Mutating a minibinder against an Asticcacaulis lipoprotein

The target is a lipoprotein from Asticcacaulis, and the sequence used here may be just one domain of it. The binding site is a stretch of strands with neighbouring loops, offering both polar and hydrophobic side chains. The binder is a 65-residue miniprotein. Every structure here, and every gain, loss or lack of change in binding, is a computational estimate and not a measurement.

Target sequence: MTARILTAALLLGLAACASAPAPHASASDGARRWPLTEAETCDMIVQVAKQVGEGPFDADIKREGSRGIDCSAQLKAAGLAIFPASRMNAPNVQISVQDRGWVFHEPRFTDDTEAVIQMDFLCRGLCGHGEEVTIRLQDGGWKIVKRHQTWIS

Starting binder sequence: SDYIILVYKDGELRPVTLDELKEILKESPDLYIVIIDKDGHIHFIDAKSMTPESVMDVVNFIISQ

Predicted complex (target, then binder):
Amino acid sequence: MTARILTAALLLGLAACASAPAPHASASDGARRWPLTEAETCDMIVQVAKQVGEGPFDADIKREGSRGIDCSAQLKAAGLAIFPASRMNAPNVQISVQDRGWVFHEPRFTDDTEAVIQMDFLCRGLCGHGEEVTIRLQDGGWKIVKRHQTWIS
Amino acid sequence: SDYIILVYKDGELRPVTLDELKEILKESPDLYIVIIDKDGHIHFIDAKSMTPESVMDVVNFIISQ
């Protein structure tokens, strides 16, 4: 008799906690709004990294004049190799000779459907280079449409 | 142990310090930068589309190699 009452209370409590949050409306109107959230930025970066190919990738996305965006969760969920953030901003930090990979800078939009991203392949031993990639929103995803070398070491 | 930073603009190469480069980038990011490292290796940066902080990060990476 007492066990039935306790079971019913637990089920009602679980049902009350399962209430869905209200959906957001304004962010889903299809027009790109500035600025992006950090989560939206990381989603874009993951799409670009998949097109760049092999990593590892620095999970700290560089921002002008402020701390970077931590995309480690999103990159890991996509199965992309990552390494510790912030190496480039501390030139006196010891970087092992195995540390090589891509660093992303925050995307800069040129219009609602096109952005540019500076990407740097950091590699000790005169193998580093950098690129600006142009990405365009196509078929619900961000596609690299142009790559332009910006520096060579 | 020393490096040389050269800024190419208007047909001239001009040597600059790190601090001078940082100030120049704030005013005019339309620069071509040449770095000659301590071993005589030459490195090239087209700063036109890069942010000032991005350029300085690359410069510091190159000179710290």
């Amino acid at each position: 008799m007492t066990a039935r009452i306790l079971t019913a209370a637990l089920l009602l409590g679980l049902a009350a906690c399962a209430s869905a949050p209200a959906p957001h409306a304004s962010a889903s109107d299809g027009a790109r709004r500035w600025p992006l959230t950090e989560a939206e930025t990381c989603d874009m970066i993951v799409q670009v990294a998949k097109q760049v190919g092999e990593g590892p990738f620095d999970a700290d996305i560089k921002r002008e004049g402020s701390r970077g965006i931590d995309c480690s969760a999103q990159l890991k969920a996509a199965g992309l190799a990552i390494f510790p953030a912030s190496r480039m901003n501390a030139p006196n930090v010891q970087i092992s000779v195995q540390d090589r990979g891509w660093v992303f800078h925050e995307p800069r939009f040129t219009d609602d459907t096109e952005a540019v991203i500076q990407m740097d392949f950091l590699c000790r031993g005169l193998c580093g280079h950098g690129e600006e990639v142009t990405i365009r929103l196509q078929d619900g995803g961000w596609k690299i449409v142009k790559r332009h070398q910006t520096w060579i070491s | 142990s020393d490096y040389i930073i050269l800024v190419y603009k208007d047909g001239e190469l001009r040597p600059v310090t790190l601090d001078e480069l940082k100030e120049i980038l704030k005013e005019s990011p339309d620069l071509y930068i040449v770095i000659i490292d301590k071993d005589g290796h030459i490195h090239f940066i087209d700063a036109k589309s890069m942010t000032p902080e991005s350029v300085m990060d690359v410069v510091n990476f190159i000179i710290s190699q």

In the starting model, the binder's fourth strand pairs with the target through backbone hydrogen bonds, binder Phe44 to target Ile152 and binder Asp46 to target Thr150. A short loop leads into the binder's second helix, which lies across target residues including His105, Leu122 and Trp151. Each variant makes one mutation in the running best and is compared with it. All mutated positions belong to the binder.

From what the model says, Asp57Glu, in the second helix, likely diminishes binding greatly. Asp57 packs against target Met88, whereas the glutamate variant has no reliable docked structure from which to read contacts. The charge is the same, so the extra methylene may put the carboxylate somewhere it is poorly accommodated. The starting design remains the running best.

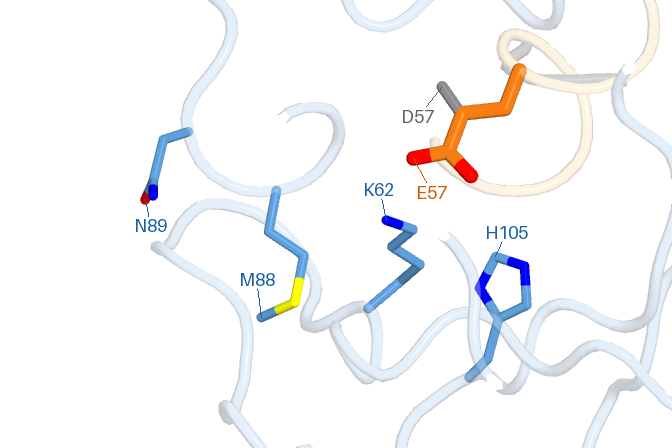
Asp57Glu near target Lys62, Met88, Asn89 and His105, with the old side chain gray, the new one orange and target residues blue, as in all close-ups. Only one of the repeated predictions is pictured each time, with dashes for its possible hydrogen bonds; the text counts only contacts that most of the models share.

The Phe61Leu variant, one turn further along the helix, gets a strongly detrimental computed verdict. Phe61 rests on target Leu122, Cys123 and Trp151. With leucine, the model cannot place the binder with confidence. Leucine is hydrophobic too, but probably lacks the reach and flat surface to cover this patch. Phe61 stays.

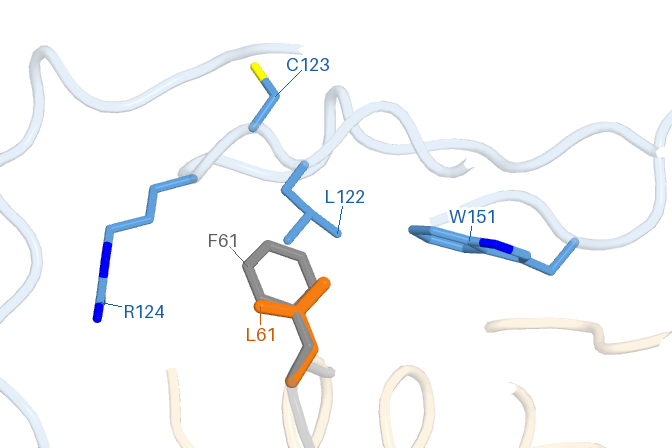
Phe61Leu laid onto the earlier design's pose, with target Leu122, Cys123, Arg124 and Trp151.

Val58Ile, in the same helix, is predicted to be favorable for binding. Valine touches target Trp151. Isoleucine keeps that contact and reaches target Asp120, while binder Met50 also comes to rest on Trp151. The added carbon plausibly fills a little spare room beside the indole ring. This variant becomes the running best.

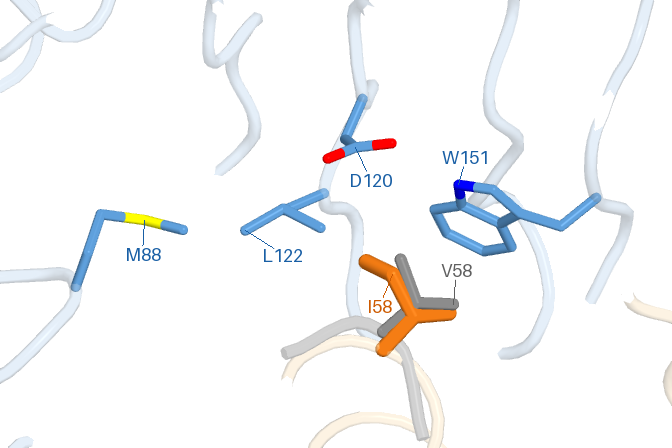
Val58Ile with target Met88, Asp120, Leu122 and Trp151.

The model suggests that Phe61Met sharply weakens binding. In the running best, the phenyl ring lies against target Leu122 and Trp151, and replacing it again leaves no trustworthy complex. Methionine is longer and more flexible than leucine, yet fares similarly, which suggests that the patch needs a broad, rigid ring. The mutation is dropped.

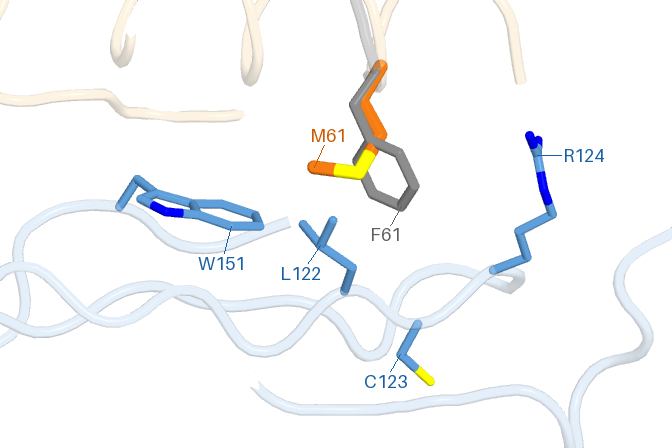
Phe61Met laid onto the earlier design's pose, with target Leu122, Cys123, Arg124 and Trp151.

For Ser54His, early in the second helix, the computed verdict is strongly beneficial. Serine only grazes target Glu64, His105, Gln118 and Asp120. Histidine packs against the last three and hydrogen bonds to His105 and Asp120. Nearby, binder Ser49 gains backbone and side-chain hydrogen bonds to Gln118, while binder Met50 loses its packing on target Gln118, Thr150 and Trp151.

An imidazole can both donate and accept hydrogen bonds, and it seems to fill a polar hollow that serine leaves mostly empty. The running best now carries His54 and Ile58.

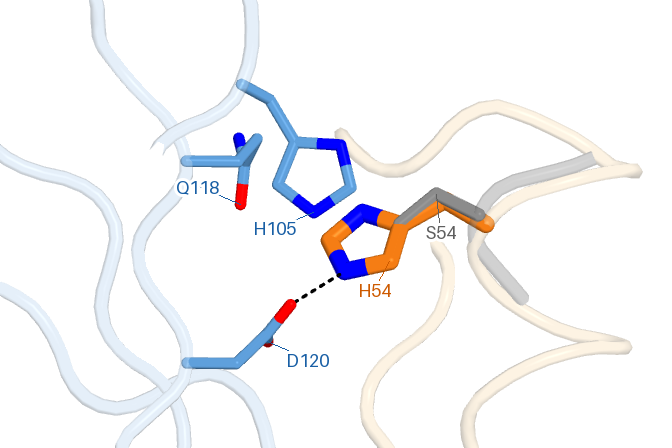
Ser54His with target His105, Gln118 and Asp120.

Pro52Tyr, at the start of that helix, is neutral for predicted binding. Proline and tyrosine both merely brush target Glu64, so the large ring finds little to engage. Binder Thr51 gains a hydrogen bond to Glu64 without a clear overall benefit. Pro52 is kept.

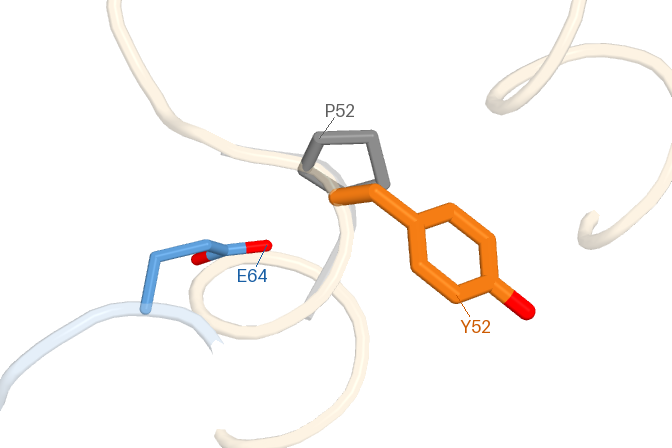
Pro52Tyr beside target Glu64.

According to the model, His54Tyr likely diminishes binding. Tyrosine still packs on target His105, Gln118 and Asp120, and it hydrogen bonds to the latter two, but the bond to His105 is gone. Binder Ser49 loses its bonds to Gln118 and binder Phe44 its packing on target Ile152, although binder Met50 regains target Thr150. The longer ring may disturb the surrounding fit. His54 stays.

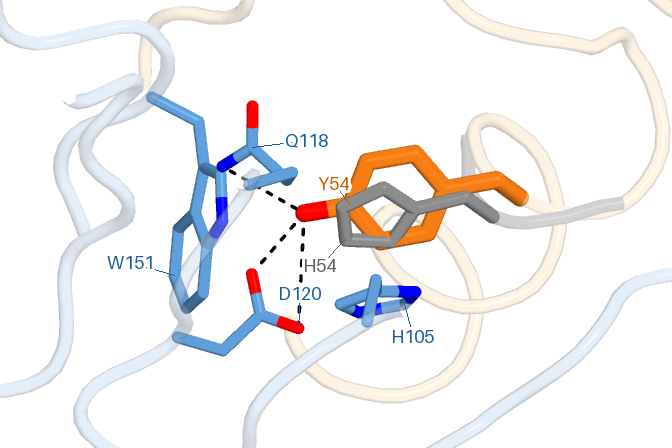
His54Tyr with target His105, Gln118, Asp120 and Trp151.

Ser49Trp, in the loop between strand and helix, comes out as inconsequential in the calculation. Tryptophan keeps the backbone hydrogen bond to target Gln118 but gives up serine's side-chain bonds to Gln118 and Glu132. In exchange it hydrogen bonds to target His148 and packs on His148 and Thr150, and binder Met50 settles on Thr150 and Trp151. The gains and losses appear to cancel, and the running best is unchanged.

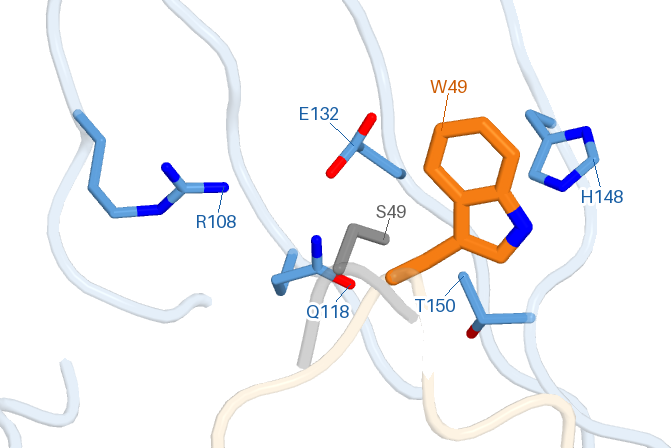
Ser49Trp with target Arg108, Gln118, Glu132, His148 and Thr150.

Ile58Trp is expected to be highly unfavorable for binding. Isoleucine fits against target Asp120 and Trp151, whereas the tryptophan variant cannot be docked convincingly. A space that takes one carbon more than valine is probably too tight for an indole. The mutation is not kept.

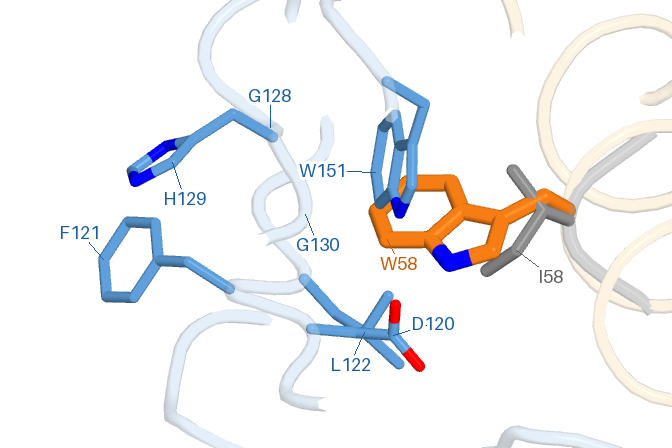
Ile58Trp laid onto the earlier design's pose, with target Asp120, Phe121, Leu122, Gly128, His129, Gly130 and Trp151.

The model indicates that Ile58Phe greatly reduces binding. Here too, isoleucine's packing on target Asp120 and Trp151 gives way to an uncertain binding mode. Taken together, the residues tried at this position suggest a snug pocket that suits a branched aliphatic side chain and excludes aromatic bulk. Ile58 stays.

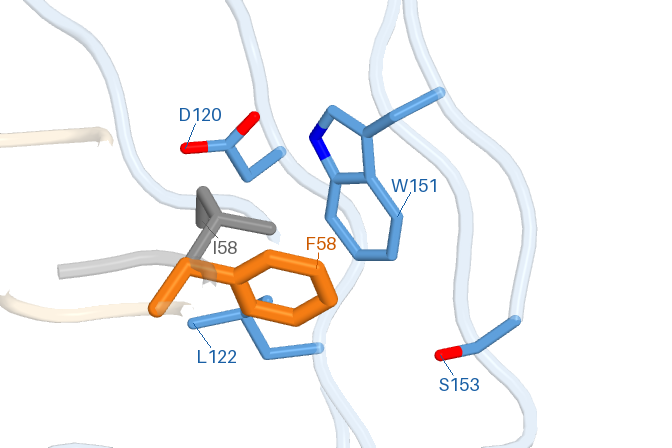
Ile58Phe with target Asp120, Leu122, Trp151 and Ser153.

The computed verdict on His41Phe, in the fourth strand, is that it matters little. Both rings pack on target Leu126. That contact seems to need only a surface to lean on, with no clear preference for the more hydrophobic ring. His41 is retained.

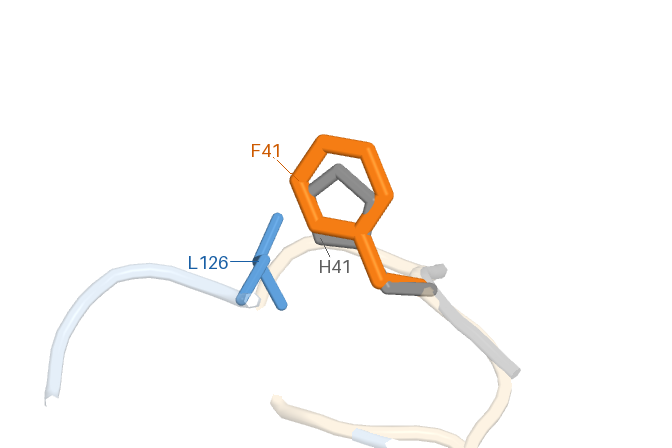
His41Phe beside target Leu126.

Asp57Ala is predicted to be neutral for binding. In the running best, the helix residue Asp57 makes only glancing contact with target Val93, and alanine packs on target Met88 instead. The carboxylate therefore looks dispensable. Shortening this side chain is tolerated, whereas lengthening it to glutamate in the starting design is not. The running best keeps Asp57.

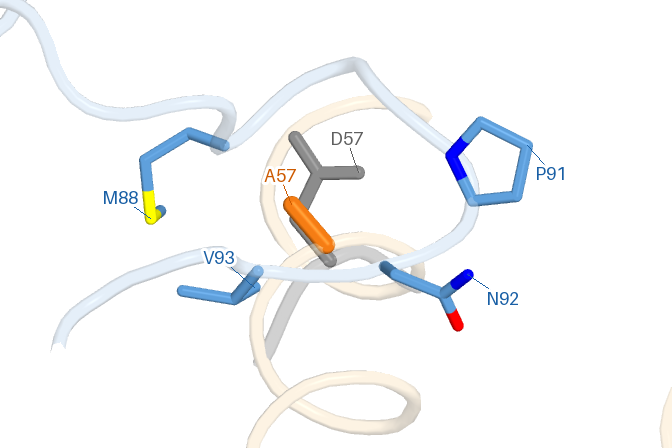
Asp57Ala with target Met88, Pro91, Asn92 and Val93.

From the model, Asp46Tyr in the fourth strand likely has little effect on binding. The backbone hydrogen bond to target Thr150 persists, and the ring adds no contact of its own. Elsewhere, binder Phe61 picks up target Asn92 while binder Phe44 loses its packing on target Ile152. The variant is set aside.

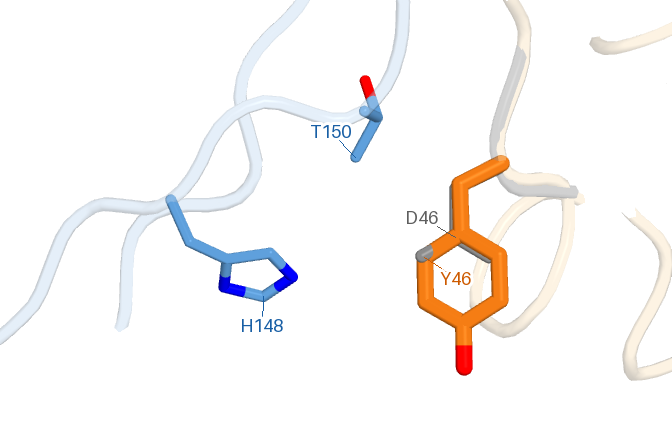
Asp46Tyr with target His148 and Thr150.

Asp46Lys is also judged inconsequential in the calculation. The charge is reversed, but the same backbone bond to target Thr150 holds. With acidic, aromatic and basic residues performing alike, this position appears to contribute through its main chain. Asp46 remains.

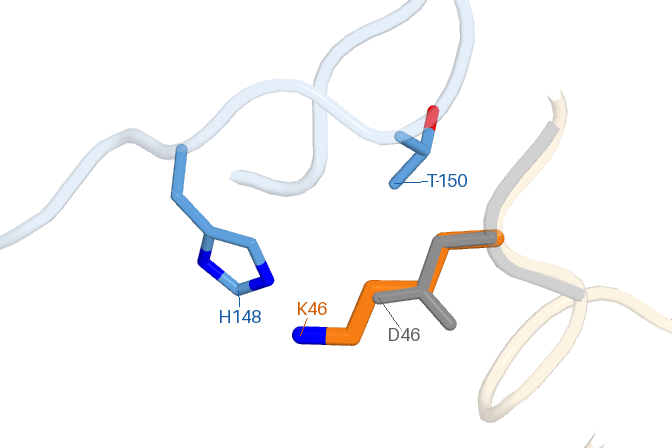
Asp46Lys with target His148 and Thr150.

His54Arg is strongly unfavorable for predicted binding. Arginine forms a salt bridge with target Asp120, hydrogen bonds to Gln118 and packs on His105 and Gln118, but it lacks histidine's hydrogen bond to His105. Binder Asp46 and Met50 gain packing on target Thr150. As with tyrosine, binder Ser49 loses its bonds to Gln118 and binder Phe44 its packing on target Ile152.

Both longer replacements thus break the same set of contacts. The likely lesson is that a compact ring bridging His105 and Asp120 is worth more here than charge pairing. His54 is kept.

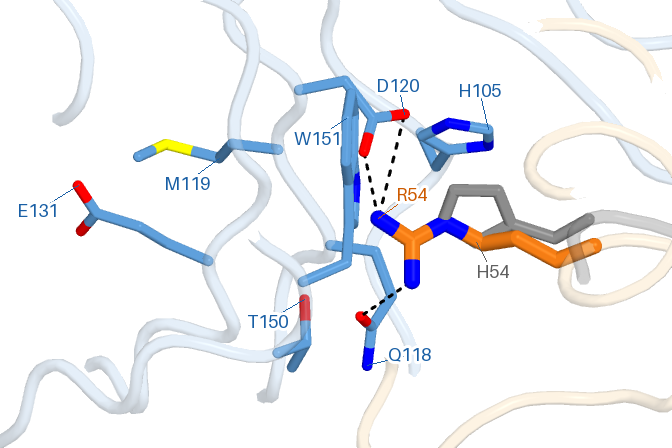
His54Arg with target His105, Gln118, Met119, Asp120, Glu131, Thr150 and Trp151.

The model says that Ile45Lys, in the fourth strand, likely diminishes binding by a wide margin. Isoleucine packs on target Trp151, while lysine loses that contact and makes a backbone hydrogen bond to target Thr150. The neighbours shift too. Binder His43 loses its bond to target Ser153, Phe44 its packing on Ile152, and Ser49 its backbone bond to Gln118.

New contacts from binder Ser49 to target Glu132, and from binder Met50 to Gln118, do not compensate. Putting a charge in place of the hydrophobic cover on Trp151 probably unseats the strand. Ile45 stays.

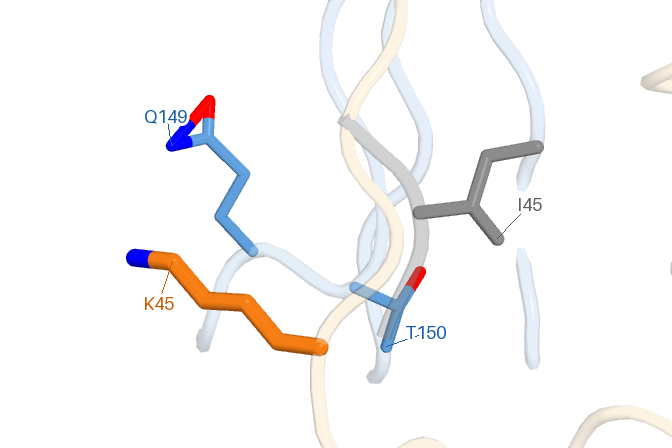
Ile45Lys near target Gln149 and Thr150, with the old binder laid onto the new pose.

For Ser64His, at the far end of the second helix, the computed verdict is no appreciable change. Serine's side chain hydrogen bonds to target Arg124, and the histidine variant holds that residue through a backbone bond instead. Binder Thr51 also gains a bond to target Glu64. One polar link seems to stand in for another, and Ser64 is retained.

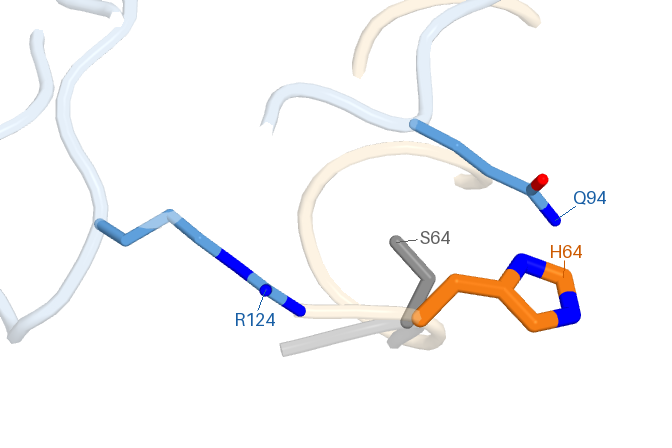
Ser64His with target Gln94 and Arg124.

Phe44Tyr, in the fourth strand, is expected to be neutral for binding. Both residues make the backbone hydrogen bond to target Ile152 and pack on its side chain. The added hydroxyl finds no partner on the target, and the mutation is not carried forward.

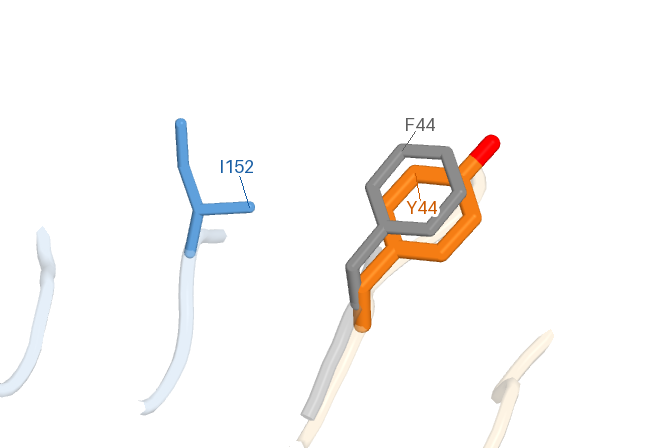
Phe44Tyr beside target Ile152.

The best design overall carries Val58Ile and Ser54His. It is predicted to bind far better than the starting design, and its interface is modelled with confidence.

Final binder sequence: SDYIILVYKDGELRPVTLDELKEILKESPDLYIVIIDKDGHIHFIDAKSMTPEHVMDIVNFIISQ

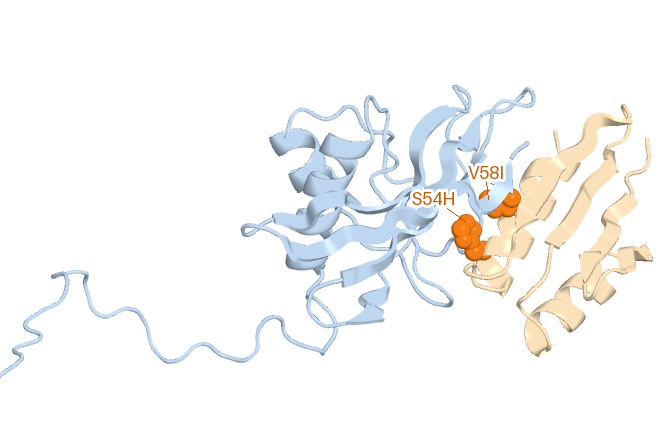
The whole final complex, with the target pale blue, the binder pale orange and the side chains that differ from the start as orange spheres.

The predictions favor a binder that pairs a strand with target Thr150 and Ile152 and surrounds target Trp151 with well-fitted hydrophobic side chains. That means isoleucine at binder position 45, isoleucine in preference to valine at 58, and phenylalanine at 61, where the ring also covers target Leu122 and Cys123. At binder position 54 they favor histidine, which links target His105 and Asp120 and leaves the binder's loop bonded to target Gln118.

Binder positions 41, 44, 46, 49, 52 and 64 tolerate the replacements tried, as does 57 with alanine, but none offers a clear computed gain. The changes to avoid, by these predictions, are lysine at 45, tyrosine or arginine at 54, glutamate at 57, aromatic bulk at 58, and leucine or methionine in place of the ring at 61.